User: The target is coproporphyrinogen III oxidase.

Target sequence: MALQHEFVFVSNEKKGLDFIGIDWIELCFLYKEEATIDECVVLSDELIVYLLDFTHWIPTYYPAKRAEGFGIHYYGITKIEQQGAVIAEQLLCSLVNMFSLAPETIELTGQFQWGNDNNTDGEYERYVFDRDKLCQDLNSFIRLLCRVKNGEGYILHYGI

Starting minibinder: AARREREREKLKRLKPEAERTIVVLEKRIEEQEKQIEQYIEKMEGNPRQREREAEQLAEAKEYLAELVALLARIEAKLAEMA

Backbone model:
Amino acid sequence: MALQHEFVFVSNEKKGLDFIGIDWIELCFLYKEEATIDECVVLSDELIVYLLDFTHWIPTYYPAKRAEGFGIHYYGITKIEQQGAVIAEQLLCSLVNMFSLAPETIELTGQFQWGNDNNTDGEYERYVFDRDKLCQDLNSFIRLLCRVKNGEGYILHYGI
Amino acid sequence: AARREREREKLKRLKPEAERTIVVLEKRIEEQEKQIEQYIEKMEGNPRQREREAEQLAEAKEYLAELVALLARIEAKLAEMA
């Protein structure tokens, strides 16, 4: 099964518990289980890997460290709050505009990887996306970011 | 009684999710350790990629520790409720 990243919008109306002083990771998993379809966007791992450096432009919060930072963590849980959503929304809008220029099938060169053992030469990963599906998913994420920008809640990113 | 039953059902659903995440994470840690070793040994690849993989390995180990602790707490609570 392909690896995926989940982004869940959590409304401020679900106040009552926060990450501090409570088992934060249990709460995050509960929010993921309780999320409706309109509150969750799933992006492929290959897309996240390709874009990961750009996420470092986004102010974020790391519940495990109880610290602010930049970017999403590939593993674990990252929180995108109102300030970060402003940057993230603009970034994703720019990405939609960029990917909209592509052919119907998008082929990208990924990271260099060695094979199973030390006896292989290795190769670059090849990522293939359907343009329209990719843009649709990014627009769904933008809609969640707009809600966060407007002060309605925050987004939890569930990495690998 | 009703509250306790809802908590028990919640914990029963969370346990397999945490277990699946742990399995994936352990496999990914092993794979990334191999990739980092390959870069050091062969002096190939992008130094930026090597740094990224090292950061991700640290993230993965931190997350694994949190998940293992969560699973232990879930199991203890479920045993109490049995």
């Amino acid at each position: 099964m392909a690896l995926q990243h989940e982004f869940v919008f959590v409304s401020n109306e679900k106040k009552g518990l926060d990450f501090i002083g409570i088992d934060w990771i249990e709460l995050c998993f509960l929010y993921k289980e309780e999320a409706t379809i309109d509150e969750c966007v799933v992006l492929s791992d290959e897309l996240i890997v390709y874009l990961l450096d750009f996420t470092h432009w986004i102010p974020t919060y790391y519940p495990a460290k109880r610290a602010e930072g930049f970017g999403i963590h590939y593993y674990g849980i990252t929180k995108i709050e109102q300030q970060g959503a402003v940057i993230a929304e603009q970034l994703l809008c720019s990405l939609v505009n960029m990917f909209s220029l592509a052919p119907e099938t998008i082929e990208l060169t990924g990271q260099f990887q060695w094979g199973n053992d030390n006896n292989t030469d290795g190769e670059y990963e090849r990522y293939v996306f359907d343009r329209d599906k990719l843009c649709q998913d990014l627009n769904s994420f933008i809609r969640l970011l707009c809600r966060v920008k407007n002060g309605e809640g925050y987004i939890l990113h569930y990495g690998i | 009684a009703a509250r306790r039953e809802r908590e028990r059902e919640k914990l029963k659903r969370l346990k397999p999710e945490a277990e699946r995440t742990i399995v994936v994470l352990e496999k990914r840690i092993e794979e990334q350790e191999k990739q980092i070793e390959q870069y050091i040994e062969k002096m190939e690849g992008n130094p930026r990629q090597r740094e990224r993989e090292a950061e991700q390995l640290a993230e993965a180990k931190e997350y694994l520790a949190e998940l293992v602790a969560l699973l232990a707490r879930i199991e203890a609570k479920l045993a109490e409720m049995a």

The structures and binding effects discussed here are model predictions, and experiments might show something different.

What happens in the first step, with K10Q in the binder's first helix and E62D in its second?

Model: Predicted binding is essentially unchanged, so the starting design remains the current lead. Gln10 rests against the target's Leu30 as lysine does. The shorter Asp62 loses the salt bridge to the target's Lys65, which suggests that this bridge adds little.

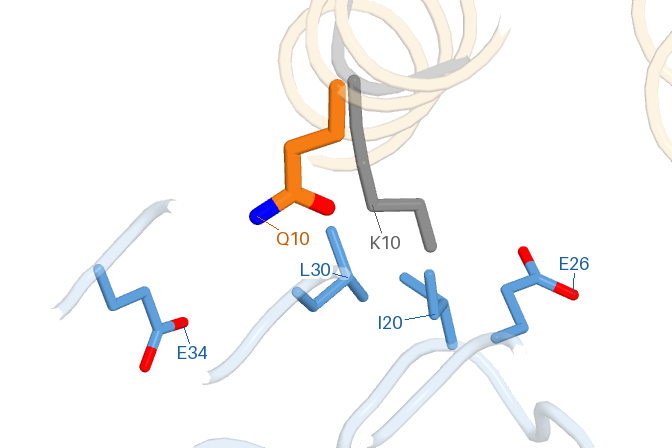
K10Q near the target's Glu26 and Leu30, with the old side chain gray, the new one orange and target residues blue. The close-ups each come from a single predicted structure, whose polar contacts are dashed; the discussion ignores those that don't recur across predictions.

User: What about Y63R with L67F, both in the second helix?

Model: The pair is predicted to impair binding severely and is dropped. In the current lead, Tyr63 lies against the target's Ile25 and Gly76, and Leu67 against Ile25 and Phe29. The variant cannot be placed reliably on the target. Charge or extra bulk may disrupt this nonpolar patch, but the two effects cannot be separated.

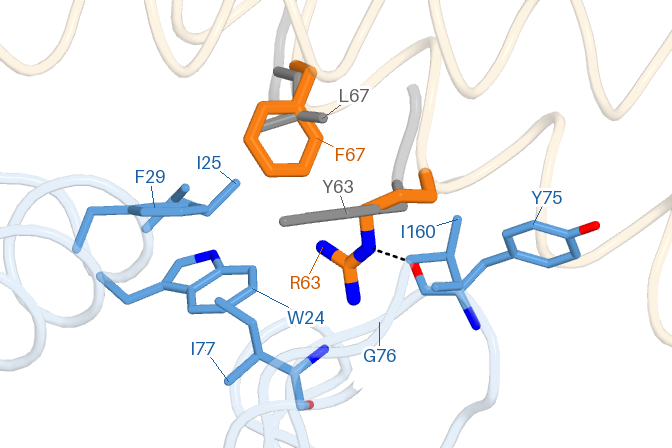
Y63R and L67F with the target's Ile25, Phe29 and Gly76.

User: And L11H and Q35E in the first helix, with E66L in the second?

Model: Together they are predicted to impair binding greatly, and none is kept. Originally, Leu11 grazes the target's Glu26, Glu66 leans on Trp24, and Gln35 hydrogen-bonds to Gln113 and the Trp114 backbone. Glutamate lacks glutamine's hydrogen-bond donor, which might matter, but the variant has no dependable bound structure to reveal the cause.

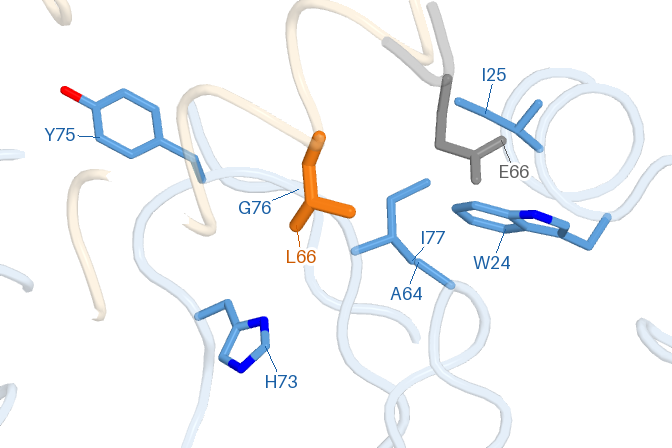
E66L, laid onto the earlier design's pose, near the target's Trp24 and Ile25.

User: What does L14P do in the first helix?

Model: It leaves predicted binding about level and is not adopted. Leu14 touches the target's Glu26, Phe29 and Leu30, whereas proline reaches only Leu30. The binder's Lys77 also loses its salt bridge to Glu26. Proline tends to disturb helices too, and the contacts do not explain why it is tolerated.

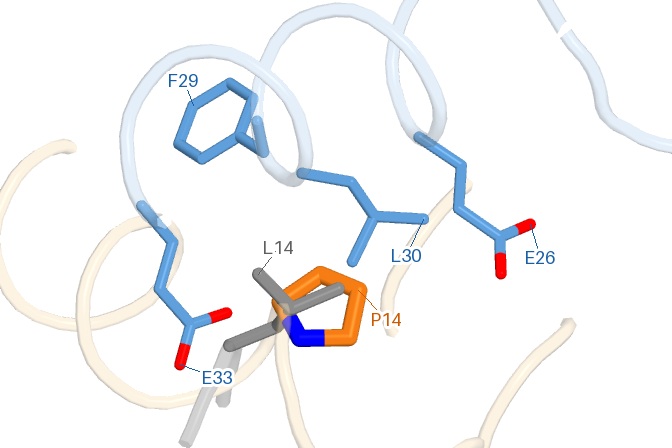
L14P beside the target's Glu26, Phe29 and Leu30.

User: How do Q49L and Y63L fare in the second helix?

Model: They are predicted to impair binding sharply, so the current lead stands. Gln49 touches the target's Gln111 and hydrogen-bonds to the Phe112 backbone, and leucine does neither. Leu63 keeps Gly76 and meets Tyr75 but gives up Ile25. Either the missing hydrogen bond or the missing ring could be responsible.

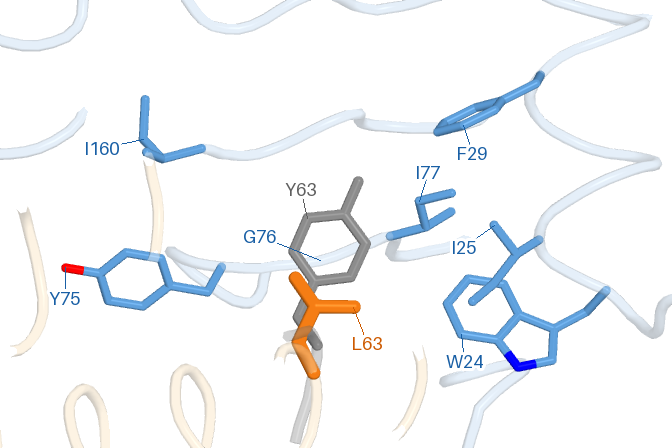
Y63L among the target's Ile25, Tyr75 and Gly76.

User: What about K42R in the first helix, with Y63W?

Model: This step is predicted to improve binding and becomes the current lead. Arg42 keeps lysine's contact with the target's Trp114 and adds a hydrogen bond to the Thr120 backbone. Trp63 retains Ile25 and Gly76 while extending to Trp24 and Ile77. Its broader ring plausibly fills this nonpolar patch better, though either mutation may supply the gain.

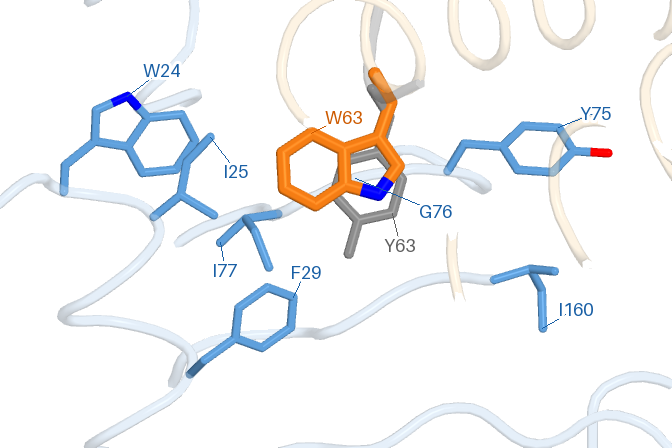
Y63W with the target's Trp24, Ile25, Gly76 and Ile77.

User: And E59Q in the second helix?

Model: No real change in binding is predicted, and Glu59 stays. Both side chains lie against the target's His73 and Tyr75 and hydrogen-bond to the Tyr74 backbone, so the negative charge seems unnecessary.

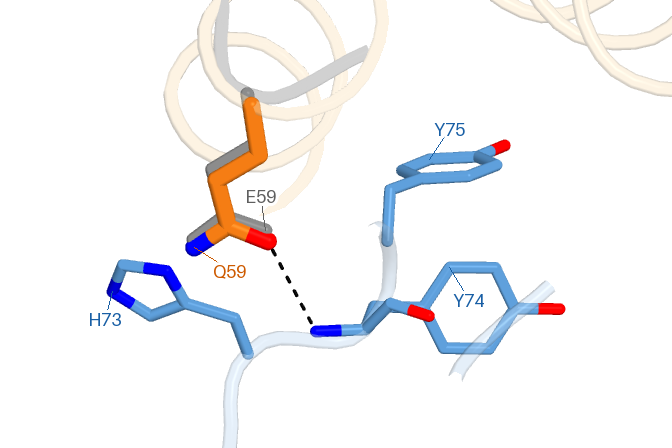
E59Q next to the target's His73, Tyr74 and Tyr75.

User: What follows from K34H in the first helix?

Model: Histidine is predicted to improve binding, and it joins the current lead. Lys34 only brushes the target's Asn116, while His34 hydrogen-bonds to the Gly115 backbone. The binder's Tyr39 also regains a hydrogen bond to the Phe112 backbone. A shorter, stiffer polar side chain may suit this edge of the site.

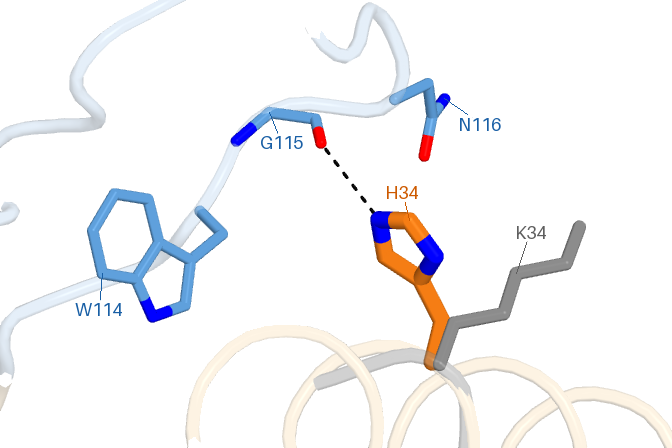
K34H by the target's Trp114, Gly115 and Asn116.

User: What happens with R52M, E59Q, K61R and L70F, all in the second helix?

Model: The set is predicted to improve binding, and all four carry forward. Phe70 keeps leucine's contacts with the target's Ile25, Glu26 and Phe29 and also reaches Asp23. Met52 gives up the salt bridge to Asp53, Gln59 preserves glutamate's contacts, and position 61 stays clear of the target. The binder's Lys10 gains a salt bridge to Glu26. Fuller packing by Phe70 is a plausible cause, though this step does not isolate it.

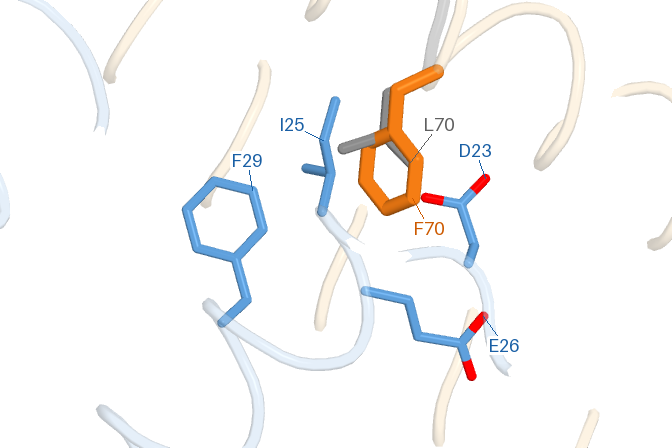
L70F with the target's Asp23, Ile25, Glu26 and Phe29.

User: What about F70E on its own?

Model: Glutamate is predicted to impair binding, so Phe70 remains. Glu70 still touches the target's Ile25 and Glu26, but it loses Phe29 and brings a negative charge close to Asp23 and Glu26. The binder's Lys10 loses its bridge to Glu26 as well. Repulsion and poorer nonpolar packing probably both contribute.

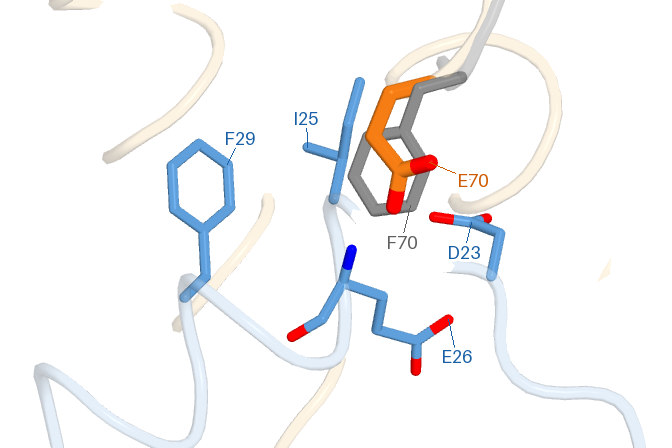
F70E near the target's Asp23, Ile25, Glu26 and Phe29.

User: And L25W in the first helix, with L67V and F70Y?

Model: These are predicted to impair binding substantially and are set aside. Trp25 keeps the target's Tyr75 and adds Ile160, while Tyr70 retains phenylalanine's contacts and hydrogen-bonds to Glu26. The smaller Val67, however, loses Phe29 and only skims Ile25. Elsewhere, the binder's Glu17 loses its salt bridge to Lys32, and Arg28 its hydrogen bond to Tyr74. A gap at 67 or crowding at 25 could explain the result, but neither is tested alone.

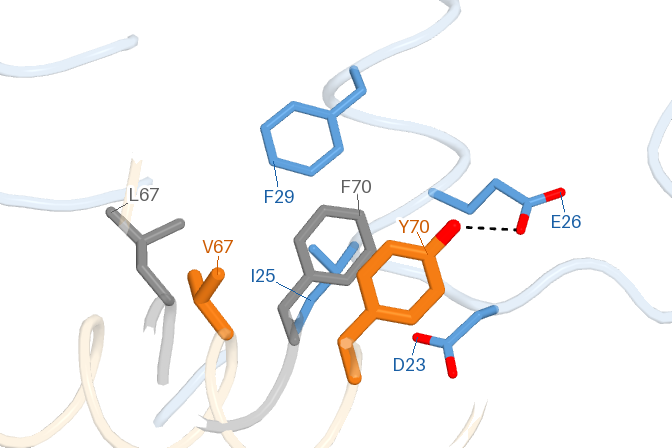
F70Y and L67V beside the target's Ile25, Glu26 and Phe29.

User: What does R28K do in the first helix?

Model: Modelled binding holds steady, and the current lead keeps arginine. Arg28 hydrogen-bonds to the target's Tyr74 and Tyr75. Lysine keeps only the Tyr74 bond but lies against both residues and Leu3, so either long, basic side chain appears to serve.

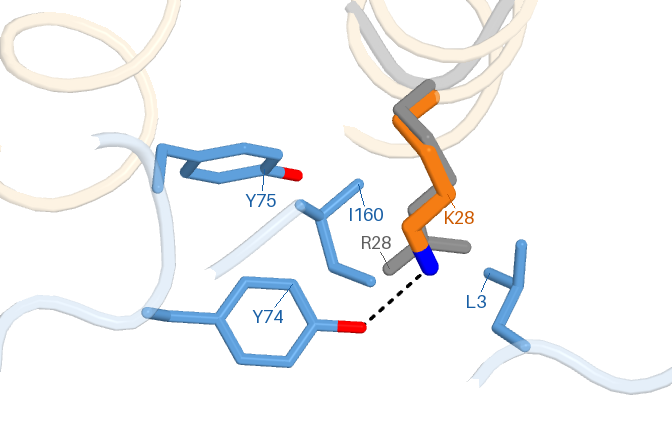
R28K among the target's Leu3, Tyr74 and Tyr75.

User: How about K10Q with Q38M, also in the first helix?

Model: The pair makes little difference to predicted binding and is not retained. Gln10 stays on the target's Leu30 without lysine's salt bridge to Glu26, and Met38 rests on Trp114 as glutamine does. The bridge looks dispensable, and Trp114 seems to accept either neighbor.

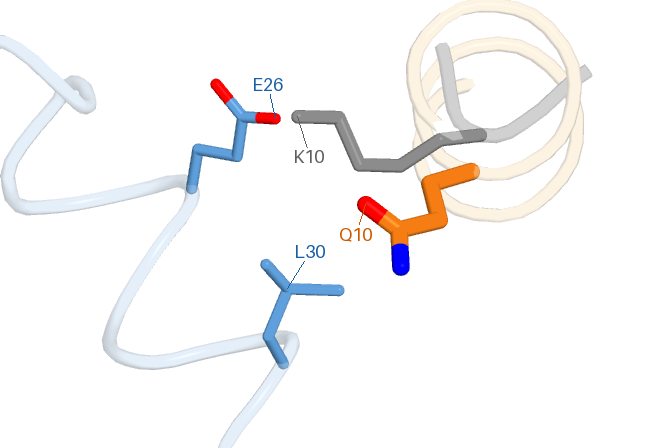
K10Q near the target's Glu26 and Leu30.

User: And Y39M in the first helix, with M43G in the following loop?

Model: Binding is expected to stay much the same, so neither carries forward. Met39 settles against the target's Trp114, which Tyr39 now hardly reaches, but with no evident benefit. Neither methionine nor glycine at 43 makes lasting contact with the target.

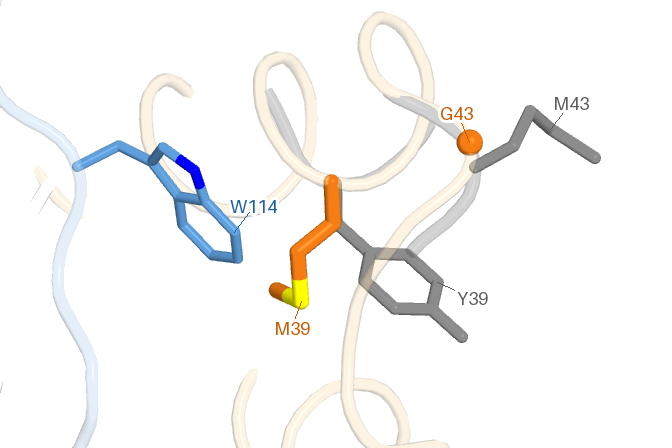
Y39M and M43G with the target's Trp114.

User: What about K10Q with A82S, at the binder's C-terminus?

Model: Predicted binding hardly moves, and the current lead is unchanged. Gln10 keeps the target's Leu30 and replaces the salt bridge to Glu26 with a hydrogen bond. Residue 82 is away from the interface in both forms.

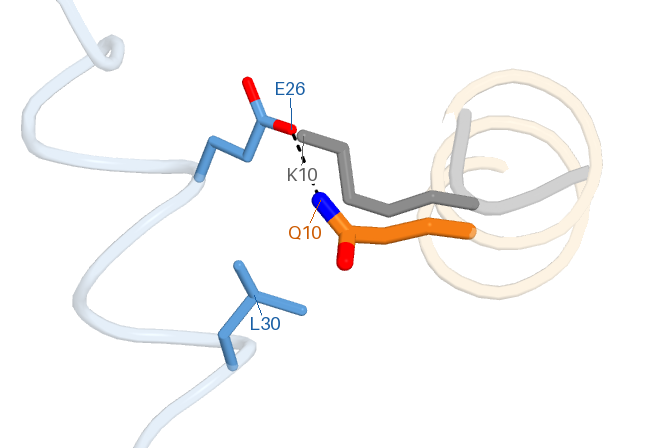
K10Q alongside the target's Glu26 and Leu30.

User: What comes of R13N in the first helix, with Q59S and F70H?

Model: The combination is predicted to impair binding and is discarded. Asn13 trades a salt bridge with the target's Glu33 for a hydrogen bond. The short Ser59 loses His73 and the bond to the Tyr74 backbone, and scarcely reaches Tyr75. His70 keeps Ile25, Glu26 and Phe29 but loses Asp23, and it is more polar than phenylalanine. Any of these could contribute.

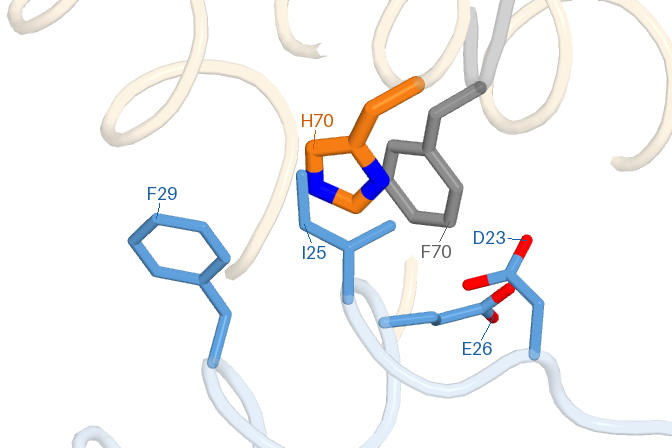
F70H with the target's Asp23, Ile25, Glu26 and Phe29.

User: And Y39F, Q59D and E66N together?

Model: The predicted effect on binding is negligible, and they are not adopted. Phe39 meets the target's Phe112 and Trp114 more fully than tyrosine. Asp59 keeps His73 and exchanges Tyr75 and the Tyr74 backbone bond for a salt bridge to Lys65. Asn66, like glutamate, only grazes Trp24, Ile25 and Ala64. Gains and losses may cancel.

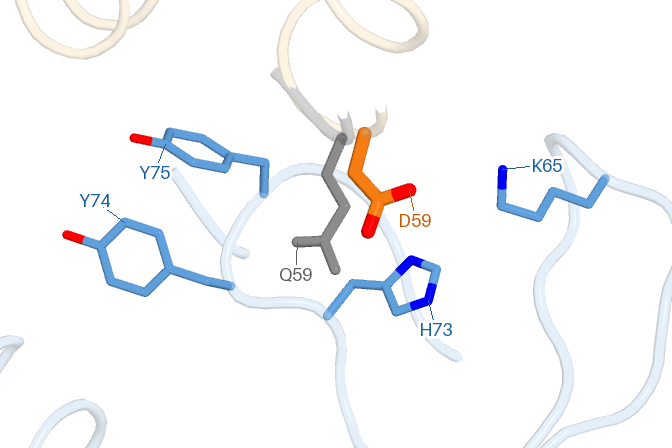
Q59D among the target's Lys65, His73, Tyr74 and Tyr75.

User: What happens with K10Q, L14W and E66L?

Model: They are predicted to improve binding, making this the current lead. Leu14 touches the target's Glu26 and Leu30, while Trp14 also covers Phe29 and hydrogen-bonds to Glu33. Leu66 sits against Ile25, where glutamate makes only glancing contact. Gln10 loses the Glu26 bridge and just brushes Leu30 and Glu33. Since the earlier steps with K10Q are neutral, Trp14 or Leu66 is the likelier source of the gain. The result also suggests that E66L alone does not account for the third step's predicted loss.

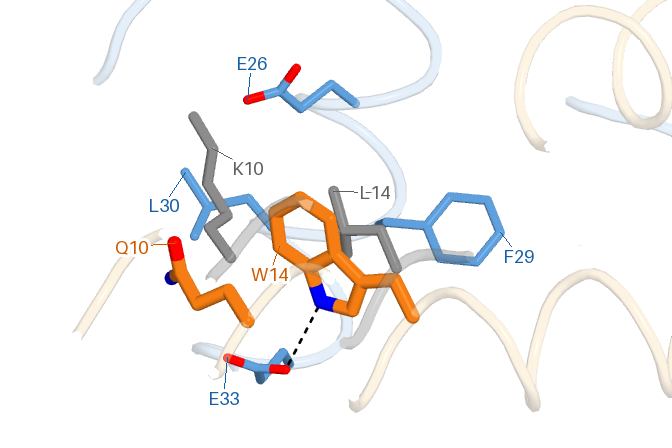
L14W and K10Q with the target's Glu26, Phe29, Leu30 and Glu33.

User: Which design is best overall?

Model: That last one, which is predicted to bind far better than the start and has a confidently modelled interface. It carries K10Q, L14W, K34H, K42R, R52M, E59Q, K61R, Y63W, E66L and L70F.

Final sequence: AARREREREQLKRWKPEAERTIVVLEKRIEEQEHQIEQYIERMEGNPRQREMEAEQLAQAREWLALLVAFLARIEAKLAEMA

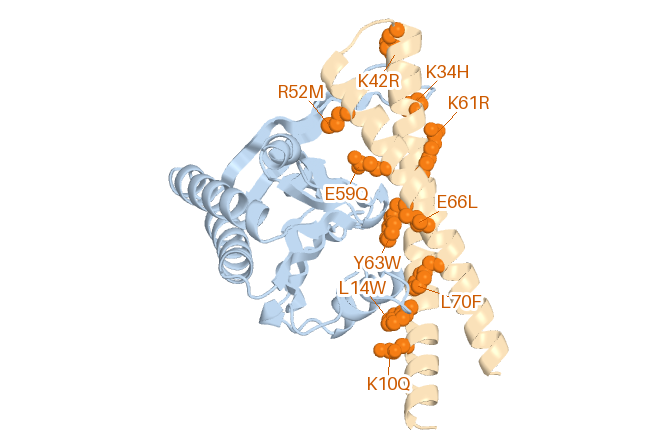
The final complex, with the target pale blue, the binder pale orange and side chains that differ from the start as orange spheres.

User: What does this target want from a binder?

Model: The predictions favor large nonpolar side chains over the target's Trp24, Ile25, Phe29 and Leu30. The binder supplies Trp14, Trp63 and Phe70, supported by Leu66 and Leu67, although these mutations all arrive alongside others.

Around the target's Tyr74 and Tyr75, the favored design combines packing from Leu25, Gln56 and Ala60 with hydrogen bonds from Arg28, Gln32 and Gln59. Along the target's Phe112 to Gly115, the binder's His34, Gln35 and Gln49 bond to the backbone, while Gln38 and Arg42 lie against Trp114. Of these, His34 has a predicted benefit on its own.

Complementary charges complete the interface: the binder's Arg13, Glu17, Arg48, Glu62, Arg73 and Lys77 pair with the target's Glu33, Lys32, Asp53, Lys65, Asp23 and Glu26, respectively. Not every bridge appears essential, and binder positions 10, 38 and 39 tolerate the substitutions tried.

The clearest thing to avoid is a negative charge at binder position 70, beside the target's Asp23 and Glu26. The predictions also argue for caution about removing the ring at 63 or replacing Leu67, Gln35 or Gln49, though that evidence comes only from combined mutations.